Designing an antibody against the RimO TRAM domain

A lone histidine sits amid aspartates, glutamates and a few aromatic and aliphatic side chains on one face of our target, the TRAM domain of ribosomal protein uS12 methylthiotransferase RimO from Psychrobacter cryohalolentis. The binder is an antibody Fv with a heavy and a light chain. Every structure and binding outcome here comes from computational prediction, not measurement.

Target sequence: QEKIGKTLMVLVDEIDREEGVAICRSYADAPEIDGHVYVDDIDAHVKVGQFLTVTIDDASEYDLFASYKG

Starting antibody: VH: QVQLVQSGAEVKKPGASVKVSCKASGYIFGNYHINWVRQAPGQGLEWMGDINNNRGKTQYDKKFQGRVTMTRDTSISTAYMELSRLRSDDTAVYYCARTRPPRNSKGSMDVWGQGTTVTVSS VL: DIQMTQSPSFLSASVGDRVTITCRASQGISSNLAWYQQKPEKAPKRLIYAASNLVSGVPSRFSGSGSGTEFTLTISSLQPEDFATYYCQQYKSNLFTFGQGTKLEIK

Modelled complex:
């Protein structure tokens, strides 16, 4: 909730190519986040093991959401 | 290959409980929810609830609140659904199906188990 | 909670026909709708997500449209293997609901 609008570095853990989603975990500056960061609208350059910097645009009780900007 | 394999058919008497398992393979279990959906003979699909496999947090449809318990064991990538105080109208096929935690747009069920028939009769 | 109503409940059509199934939500769900096909004694299979996105491997004769409260599934040229029951499902809320189903019988 209070994380909406913040920029986080995330590590890509899994990719769902069918729906264009990277399933990520927080890497830096957010040890208190113990859920996932779901990054929508990824392109083919996003790979498992990659770091992304994303801006959080939605949240649930345990998870955060962002859109890939390229 | 992503797969959900459920436990076998059950025959129960009214008043008993049933526990159905759903073993996941081919993906990171904790990244998804497992939903339970049932279907009585000749009837439609009825969502019962889900479990966040990472956190263990559950949500149940109010129809089943108080009778259903959904759990998981992350060490064996398996989700469970237990339904208590069974009645004859609980006779149904019970499916597990996975979703990601919803973002208001991503809660569709992309992989389903084969179903478990539970028959409740005297 | 969000109720989903399908129409028709039962449909009989011939091979080659264009078939349309409608799903109505009791409140706006944007495009948070999926369509499933279920053949007898089989688990449901997702055909469409986000109202209009066709799942990889699903024949192109299937299409989905709609937003808000009204959604359609269209089969442009019905084939014998399309005999099945079709369900919509909303996922706007975290408490998911299905439509009651449309049984499609092919003559």
């Amino acid at each position: 909730q209070e994380k909406i609008g913040k920029t986080l570095m995330v590590l890509v853990d899994e990719i769902d190519r069918e729906e264009g989603v990277a399933i990520c975990r927080s890497y830096a500056d957010a040890p208190e986040i113990d859920g996932h960061v779901y990054v929508d609208d990824i392109d083919a350059h996003v790979k498992v093991g990659q770091f992304l910097t994303v801006t959080i645009d939605d949240a649930s009780e345990y998870d955060l959401f962002a859109s890939y900007k390229g | 290959q992503v797969q959900l394999v459920q436990s076998g058919a059950e025959v129960k008497k009214p008043g008993a409980s049933v526990k159905v398992s759903c073993k996941a393979s081919g993906y990171i279990f904790g990244n998804y929810h497992i939903n339970w959906v049932r279907q009585a003979p000749g009837q439609g699909l009825e969502w019962m609830g889900d479990i966040n496999n990472n956190r263990g947090k559950t949500q149940y449809d109010k129809k089943f609140q108080g009778r259903v318990t959904m759990t998981r064991d992350t060490s064996i990538s398996t989700a469970y659904m237990e339904l208590s105080r069974l009645r004859s109208d609980d006779t149904a096929v019970y499916y597990c199906a996975r979703t990601r935690p919803p973002r208001n747009s991503k809660g569709s069920m992309d992989v389903w188990g084969q179903g478990t028939t539970v028959t409740v009769s005297s | 909670d969000i109720q989903m109503t399908q129409s028709p409940s039962f449909l009989s059509a011939s091979v080659g026909d264009r078939v349309t199934i409608t799903c109505r939500a009791s409140q706006g769900i944007s495009s948070n709708l999926a369509w499933y096909q279920q053949k007898p004694e089989k688990a449901p299979k997702r055909l469409i997500y986000a109202a209009s996105n066709l799942v990889s491997g699903v024949p192109s004769r299937f299409s989905g449209s709609g937003s808000g409260t009204e959604f359609t599934l269209t089969i442009s040229s019905l084939q014998p293997e399309d005999f099945a029951t079709y369900y919509c499902q909303q996922y706007k809320s975290n408490l998911f609901t299905f439509g009651q189903g449309t049984k499609l019988e092919i003559k």

Numbering runs sequentially along each chain rather than by an antibody scheme. Each round is compared with the reference, the best design so far.

1. Light Tyr49, in the framework, rests against target Glu18 and Glu19 and hydrogen-bonds to the Glu18 backbone. What happens on swapping Tyr49 to Asn? Result: The swap is computed to be unfavorable and is dropped. No reliable pose emerges, but Asn is probably too short to replace the ring's contacts.

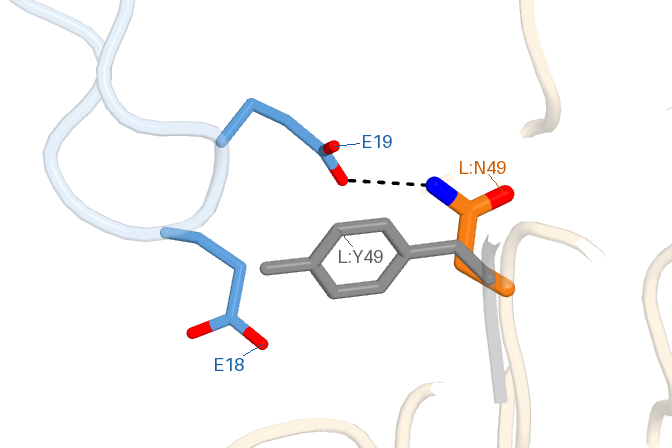
Light Tyr49 to Asn beside target Glu18 and Glu19, with the old side chain gray, the new one orange and target residues blue. In every panel, a dashed line is a polar contact in that particular model; the text follows the consensus of the predictions, so the two can differ.

2. Light Val55, in CDR-L2, only grazes target Glu18. Does Val55 to Arg gain anything from that acid? Result: The score is about the same, so the reference stays. Arg lies against Glu18 without forming a salt bridge, while heavy Pro101 and Lys106 lose their packing on target Asp63 and Val21. A nearby opposite charge does not guarantee a gain.

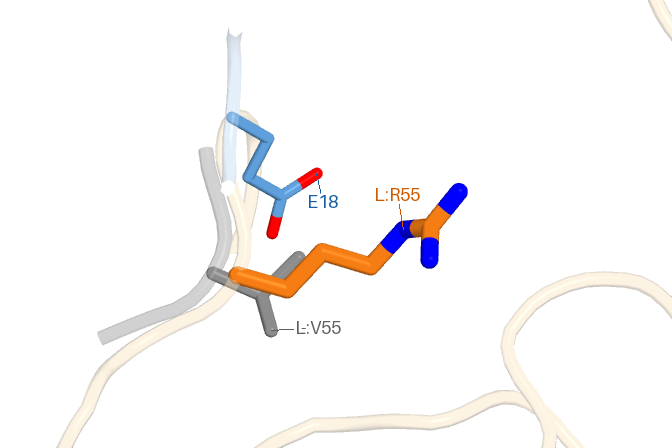
Light Val55 to Arg beside target Glu18.

3. Heavy Tyr27, in CDR-H1, makes only glancing contact with target Glu14. How does Tyr27 to His fare? Result: It is expected to reduce affinity and is discarded. The complex cannot be modelled with confidence, and so faint a contact does not explain the loss.

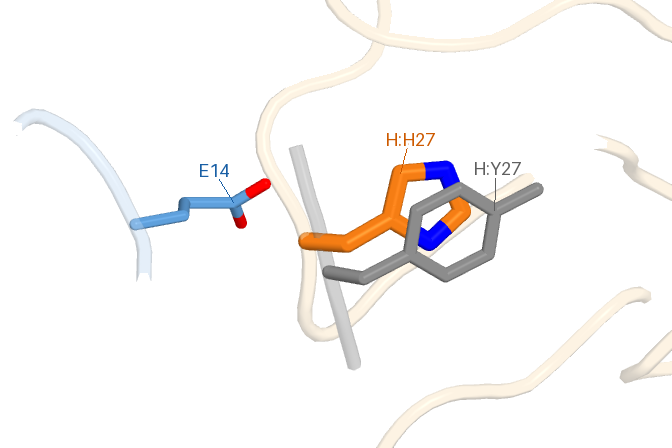
Heavy Tyr27 to His near target Glu14.

4. Heavy Lys57, in CDR-H2, forms a salt bridge with target Glu61 and touches Tyr62, while light Tyr49 meets target Glu18 and Glu19. What if heavy Lys57 to Trp accompanies light Tyr49 to Glu? Result: The pair is inferior by the score and is set aside, its pose uncertain. Both swaps make the antibody more negative against an acidic surface, so either could be responsible.

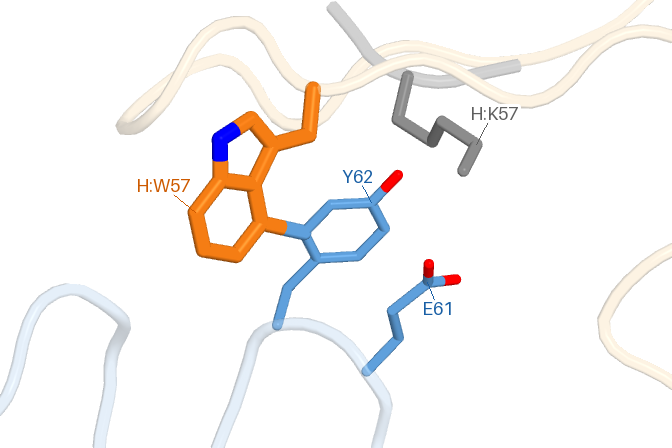
Heavy Lys57 to Trp with target Glu61 and Tyr62.

5. Heavy Arg103, in CDR-H3, forms salt bridges with target Asp40 and Asp57, leans on Phe65 and hydrogen-bonds to the Ala66 backbone. What does Arg103 to Pro do? Result: It is computed to be strongly unfavorable, and Arg stays. No dependable pose is found. Pro offers neither charge nor reach, and it may also distort the loop.

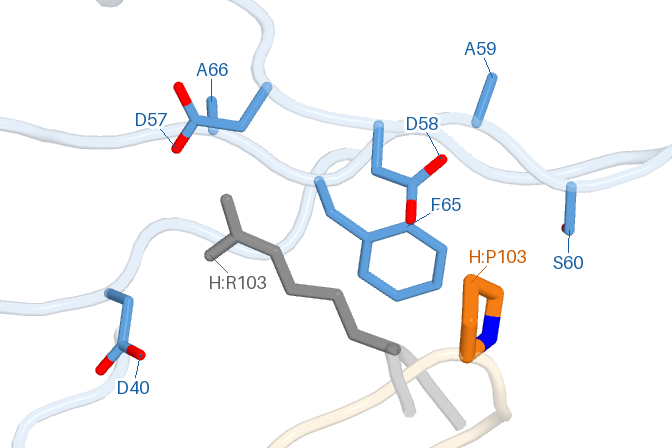
Heavy Arg103 to Pro among target residues including Asp40, Asp57, Phe65 and Ala66.

6. Heavy Asn54, in CDR-H2, sits against the target's histidine, His36, while heavy Arg103 engages target Asp40, Asp57 and Phe65. How do Asn54 to His and Arg103 to Phe work together? Result: Reduced affinity is expected, and neither is adopted. The geometry is unresolved. Losing the salt bridges is a plausible cause, although this round cannot separate the swaps.

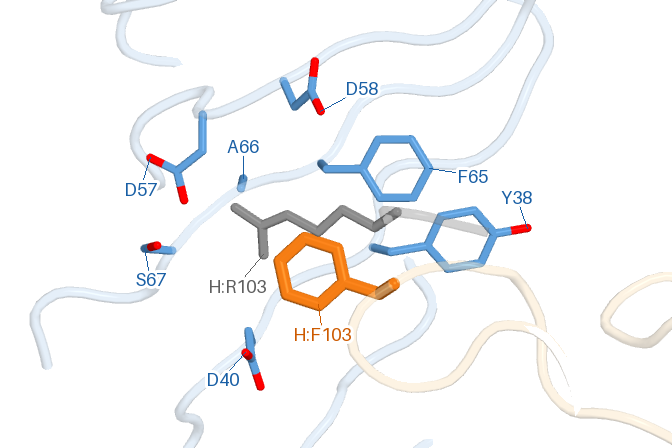
Heavy Arg103 to Phe among target residues including Tyr38, Asp40, Asp57 and Phe65.

7. Heavy Tyr27 still just brushes target Glu14. What about Tyr27 to Phe? Result: The swap is computed to be about neutral, and the reference is unchanged. Phe brushes Glu14 too. Heavy Lys106 gains a salt bridge with target Asp40, while heavy Pro101 and Arg103 lose their links to target Asp63 and Ala66. Since Phe is tolerated and His is not, a more hydrophobic ring may support the antibody's own loop.

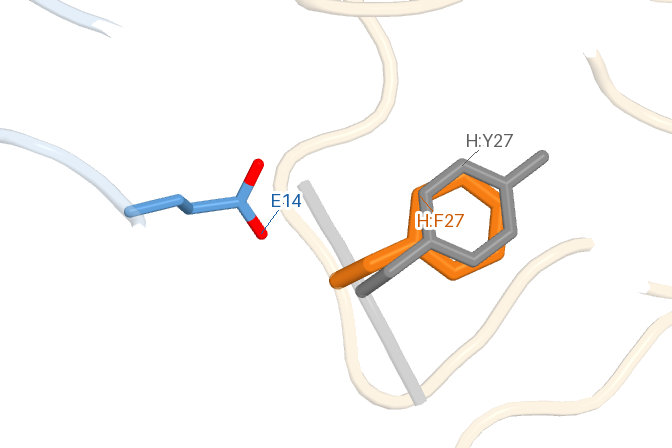
Heavy Tyr27 to Phe near target Glu14.

8. Heavy Asn31, in CDR-H1, touches target Ile23 and hydrogen-bonds to Glu14, His36 and, through its backbone, Tyr38. Heavy Arg103 pairs with target Asp40 and Asp57. What follows from Asn31 to Phe with Arg103 to Pro? Result: By the score this variant is far inferior, and it is dropped without a credible pose. Pro103 alone already causes a large loss, so we learn little about Phe31.

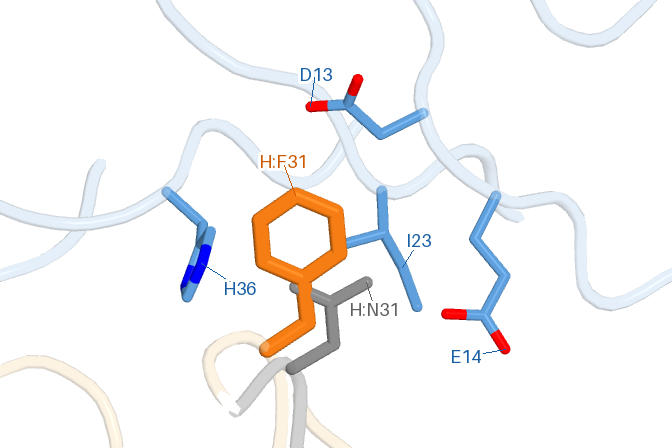
Heavy Asn31 to Phe with target Asp13, Glu14, Ile23 and His36.

9. Heavy Arg55, in CDR-H2, forms a salt bridge with target Asp34 and lies against Tyr62. How does Arg55 to Tyr compare? Result: It is expected to enhance affinity and becomes the reference. Tyr touches the same residues and hydrogen-bonds to the backbone of target Asp34 and Gly35. Elsewhere, heavy Arg103 and light Ser56 gain hydrogen bonds to target Ser67 and Glu18, while heavy Asn31, Pro101 and Lys106 lose packing on target His36, Asp63 and Val21. A rigid ring bonded to backbone may suit this target loop better than a flexible charge.

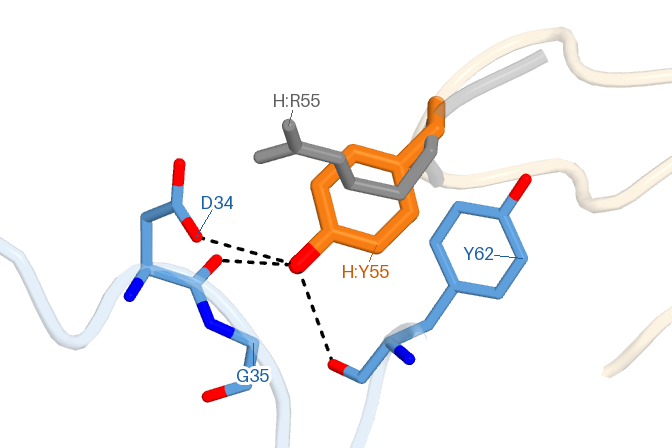
Heavy Arg55 to Tyr with target Asp34, Gly35 and Tyr62.

10. Heavy Tyr32, in CDR-H1, rests on target Ile23, and heavy Tyr55 now meets target Asp34, Gly35 and Tyr62. What do Tyr32 to Asn and Tyr55 to Arg bring? Result: Together they are computed to be highly unfavorable, so both tyrosines remain. The pose is unclear. Undoing the previous round presumably explains part of the loss, and uncovering hydrophobic Ile23 may add to it.

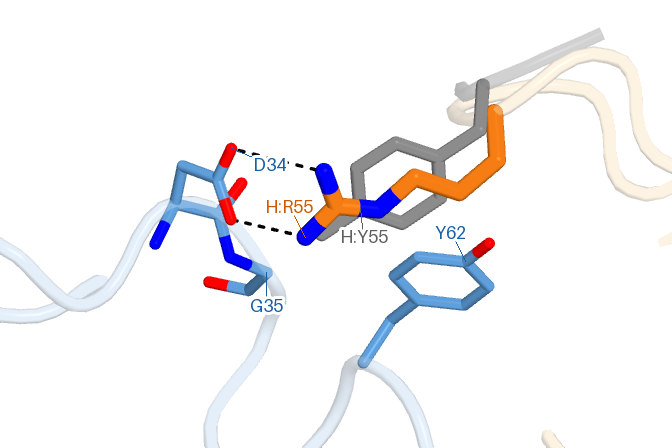
Heavy Tyr55 to Arg with target Asp34, Gly35 and Tyr62.

11. Heavy Asn31 hydrogen-bonds to target Glu14, His36 and Tyr38, while heavy Arg103 bridges to target Asp40 and Asp57. How does Asn31 to Met fare with Arg103 to Thr? Result: A large reduction in affinity is expected, and the reference stands. No convincing pose appears. Met cannot reproduce Asn's hydrogen bonding and Thr cannot form salt bridges, but their shares of the loss are unknown.

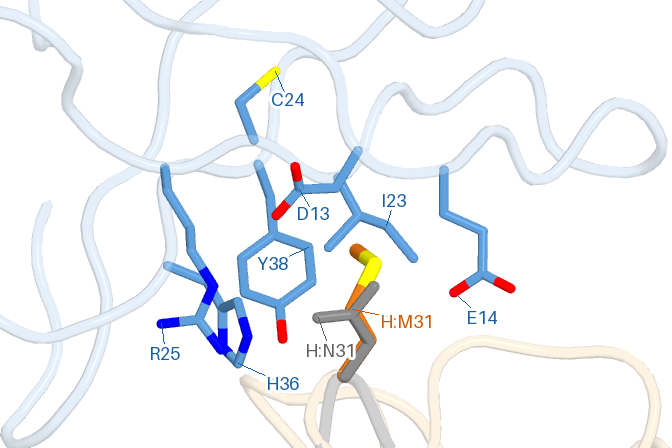
Heavy Asn31 to Met, laid onto the reference's pose, near target residues including Glu14, Ile23, His36 and Tyr38.

12. Light Tyr49 still lies along target Glu18 and Glu19, bonded to the Glu18 backbone. What is the effect of Tyr49 to Leu? Result: The variant is far inferior by the score and is discarded, with no trustworthy placement. Neither polar Asn nor hydrophobic Leu substitutes, which suggests that this spot needs Tyr's ring, its hydroxyl or both.

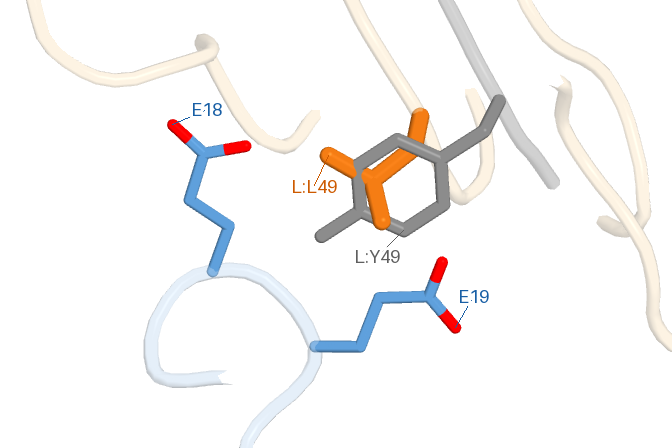
Light Tyr49 to Leu beside target Glu18 and Glu19.

13. In CDR-H3, heavy Pro101 presses on target Tyr38, and heavy Asn104 scarcely reaches target Asp58. What comes of Pro101 to Ala with Asn104 to Val? Result: The combination is computed to be strongly unfavorable and is left behind, its pose unsettled. Ala may loosen the loop, though Val could also contribute.

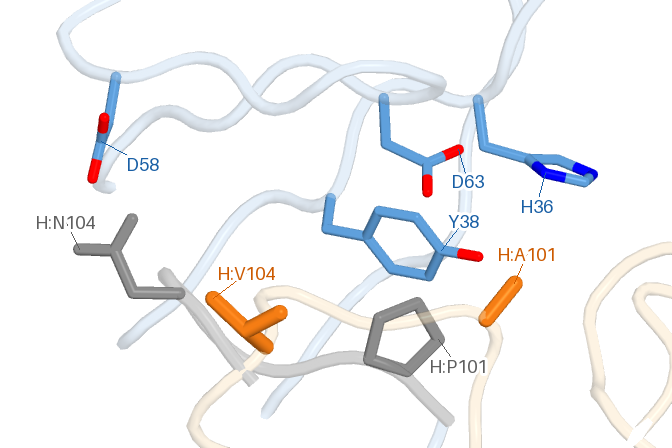
Heavy Pro101 to Ala and Asn104 to Val, laid onto the reference's pose, with target His36, Tyr38, Asp58 and Asp63.

14. Heavy Pro101 remains against target Tyr38. How does Pro101 to Leu do alone? Result: It is expected to reduce affinity sharply, so Pro is retained. Without a reliable pose the cause is uncertain, but proline's compact shape and backbone constraint may matter more than hydrophobic bulk.

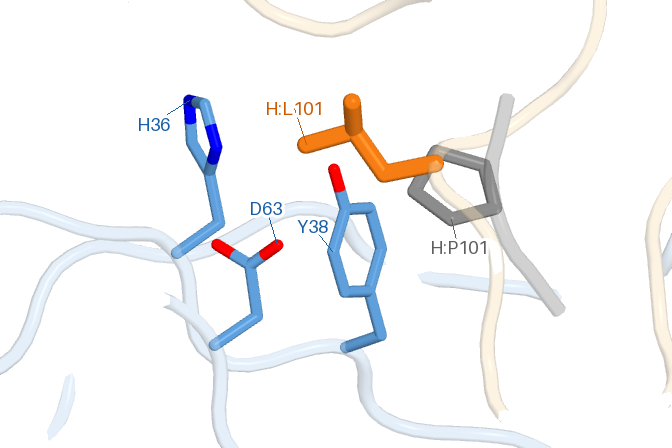
Heavy Pro101 to Leu with target His36, Tyr38 and Asp63.

15. Heavy Asn54 touches target His36, whereas heavy Ser105, in CDR-H3, has no consistent target contact. What happens with Asn54 to His plus Ser105 to Gly? Result: The pair is superior by the score and becomes the reference. His54 stays against target His36 and adds a hydrogen bond to the Asp34 backbone, while heavy Arg103 loses its bonds to target Ala66 and Ser67. The new bond may help, or Gly may let CDR-H3 settle differently. Neither swap is tested alone.

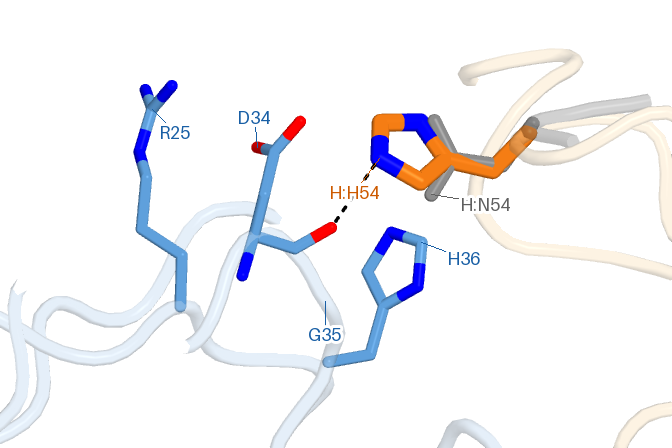
Heavy Asn54 to His with target Arg25, Asp34, Gly35 and His36.

The best design overall carries heavy Asn54 to His, Arg55 to Tyr and Ser105 to Gly. It is far superior to the start by the score, and its interface is predicted with moderate confidence.

Final antibody: VH: QVQLVQSGAEVKKPGASVKVSCKASGYIFGNYHINWVRQAPGQGLEWMGDINNHYGKTQYDKKFQGRVTMTRDTSISTAYMELSRLRSDDTAVYYCARTRPPRNGKGSMDVWGQGTTVTVSS VL: DIQMTQSPSFLSASVGDRVTITCRASQGISSNLAWYQQKPEKAPKRLIYAASNLVSGVPSRFSGSGSGTEFTLTISSLQPEDFATYYCQQYKSNLFTFGQGTKLEIK

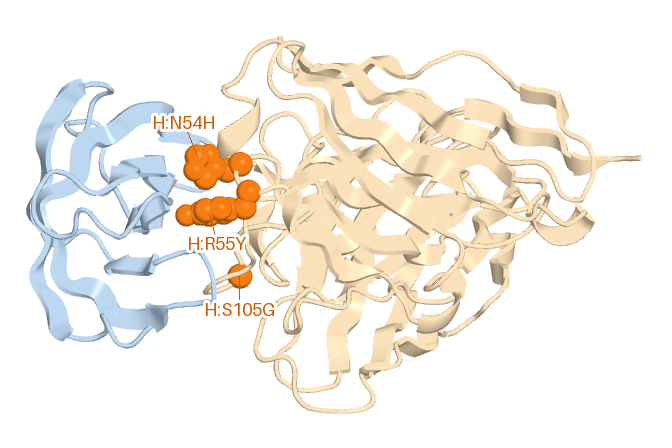
The whole final complex, with the target pale blue, the antibody pale orange and side chains that differ from the start as orange spheres.

For this acidic target, the predictions favor positive charge in specific places. Every variant lacking heavy Arg103 fares worse, and in the final model it pairs with target Asp57 and Asp58 and rests on Phe65. Heavy Arg100, heavy Lys106 and light Arg46 also form salt bridges, though no round tests them.

Along the target's loops, the predictions favor rings that hydrogen-bond to backbone: light Tyr49 at target Glu18, and heavy Tyr55 at target Asp34 and Gly35. Heavy His54 fits this pattern, but is supported only together with heavy Gly105. Keeping compact heavy Pro101 against target Tyr38 is also favored, as is Tyr or Phe at heavy position 27. Polar heavy Asn31 and aromatic heavy Tyr32 look worth retaining, on the weaker evidence of paired swaps.

The predictions advise against removing the charge at heavy 103, replacing the proline at heavy 101, or putting a smaller, nonaromatic side chain at light 49.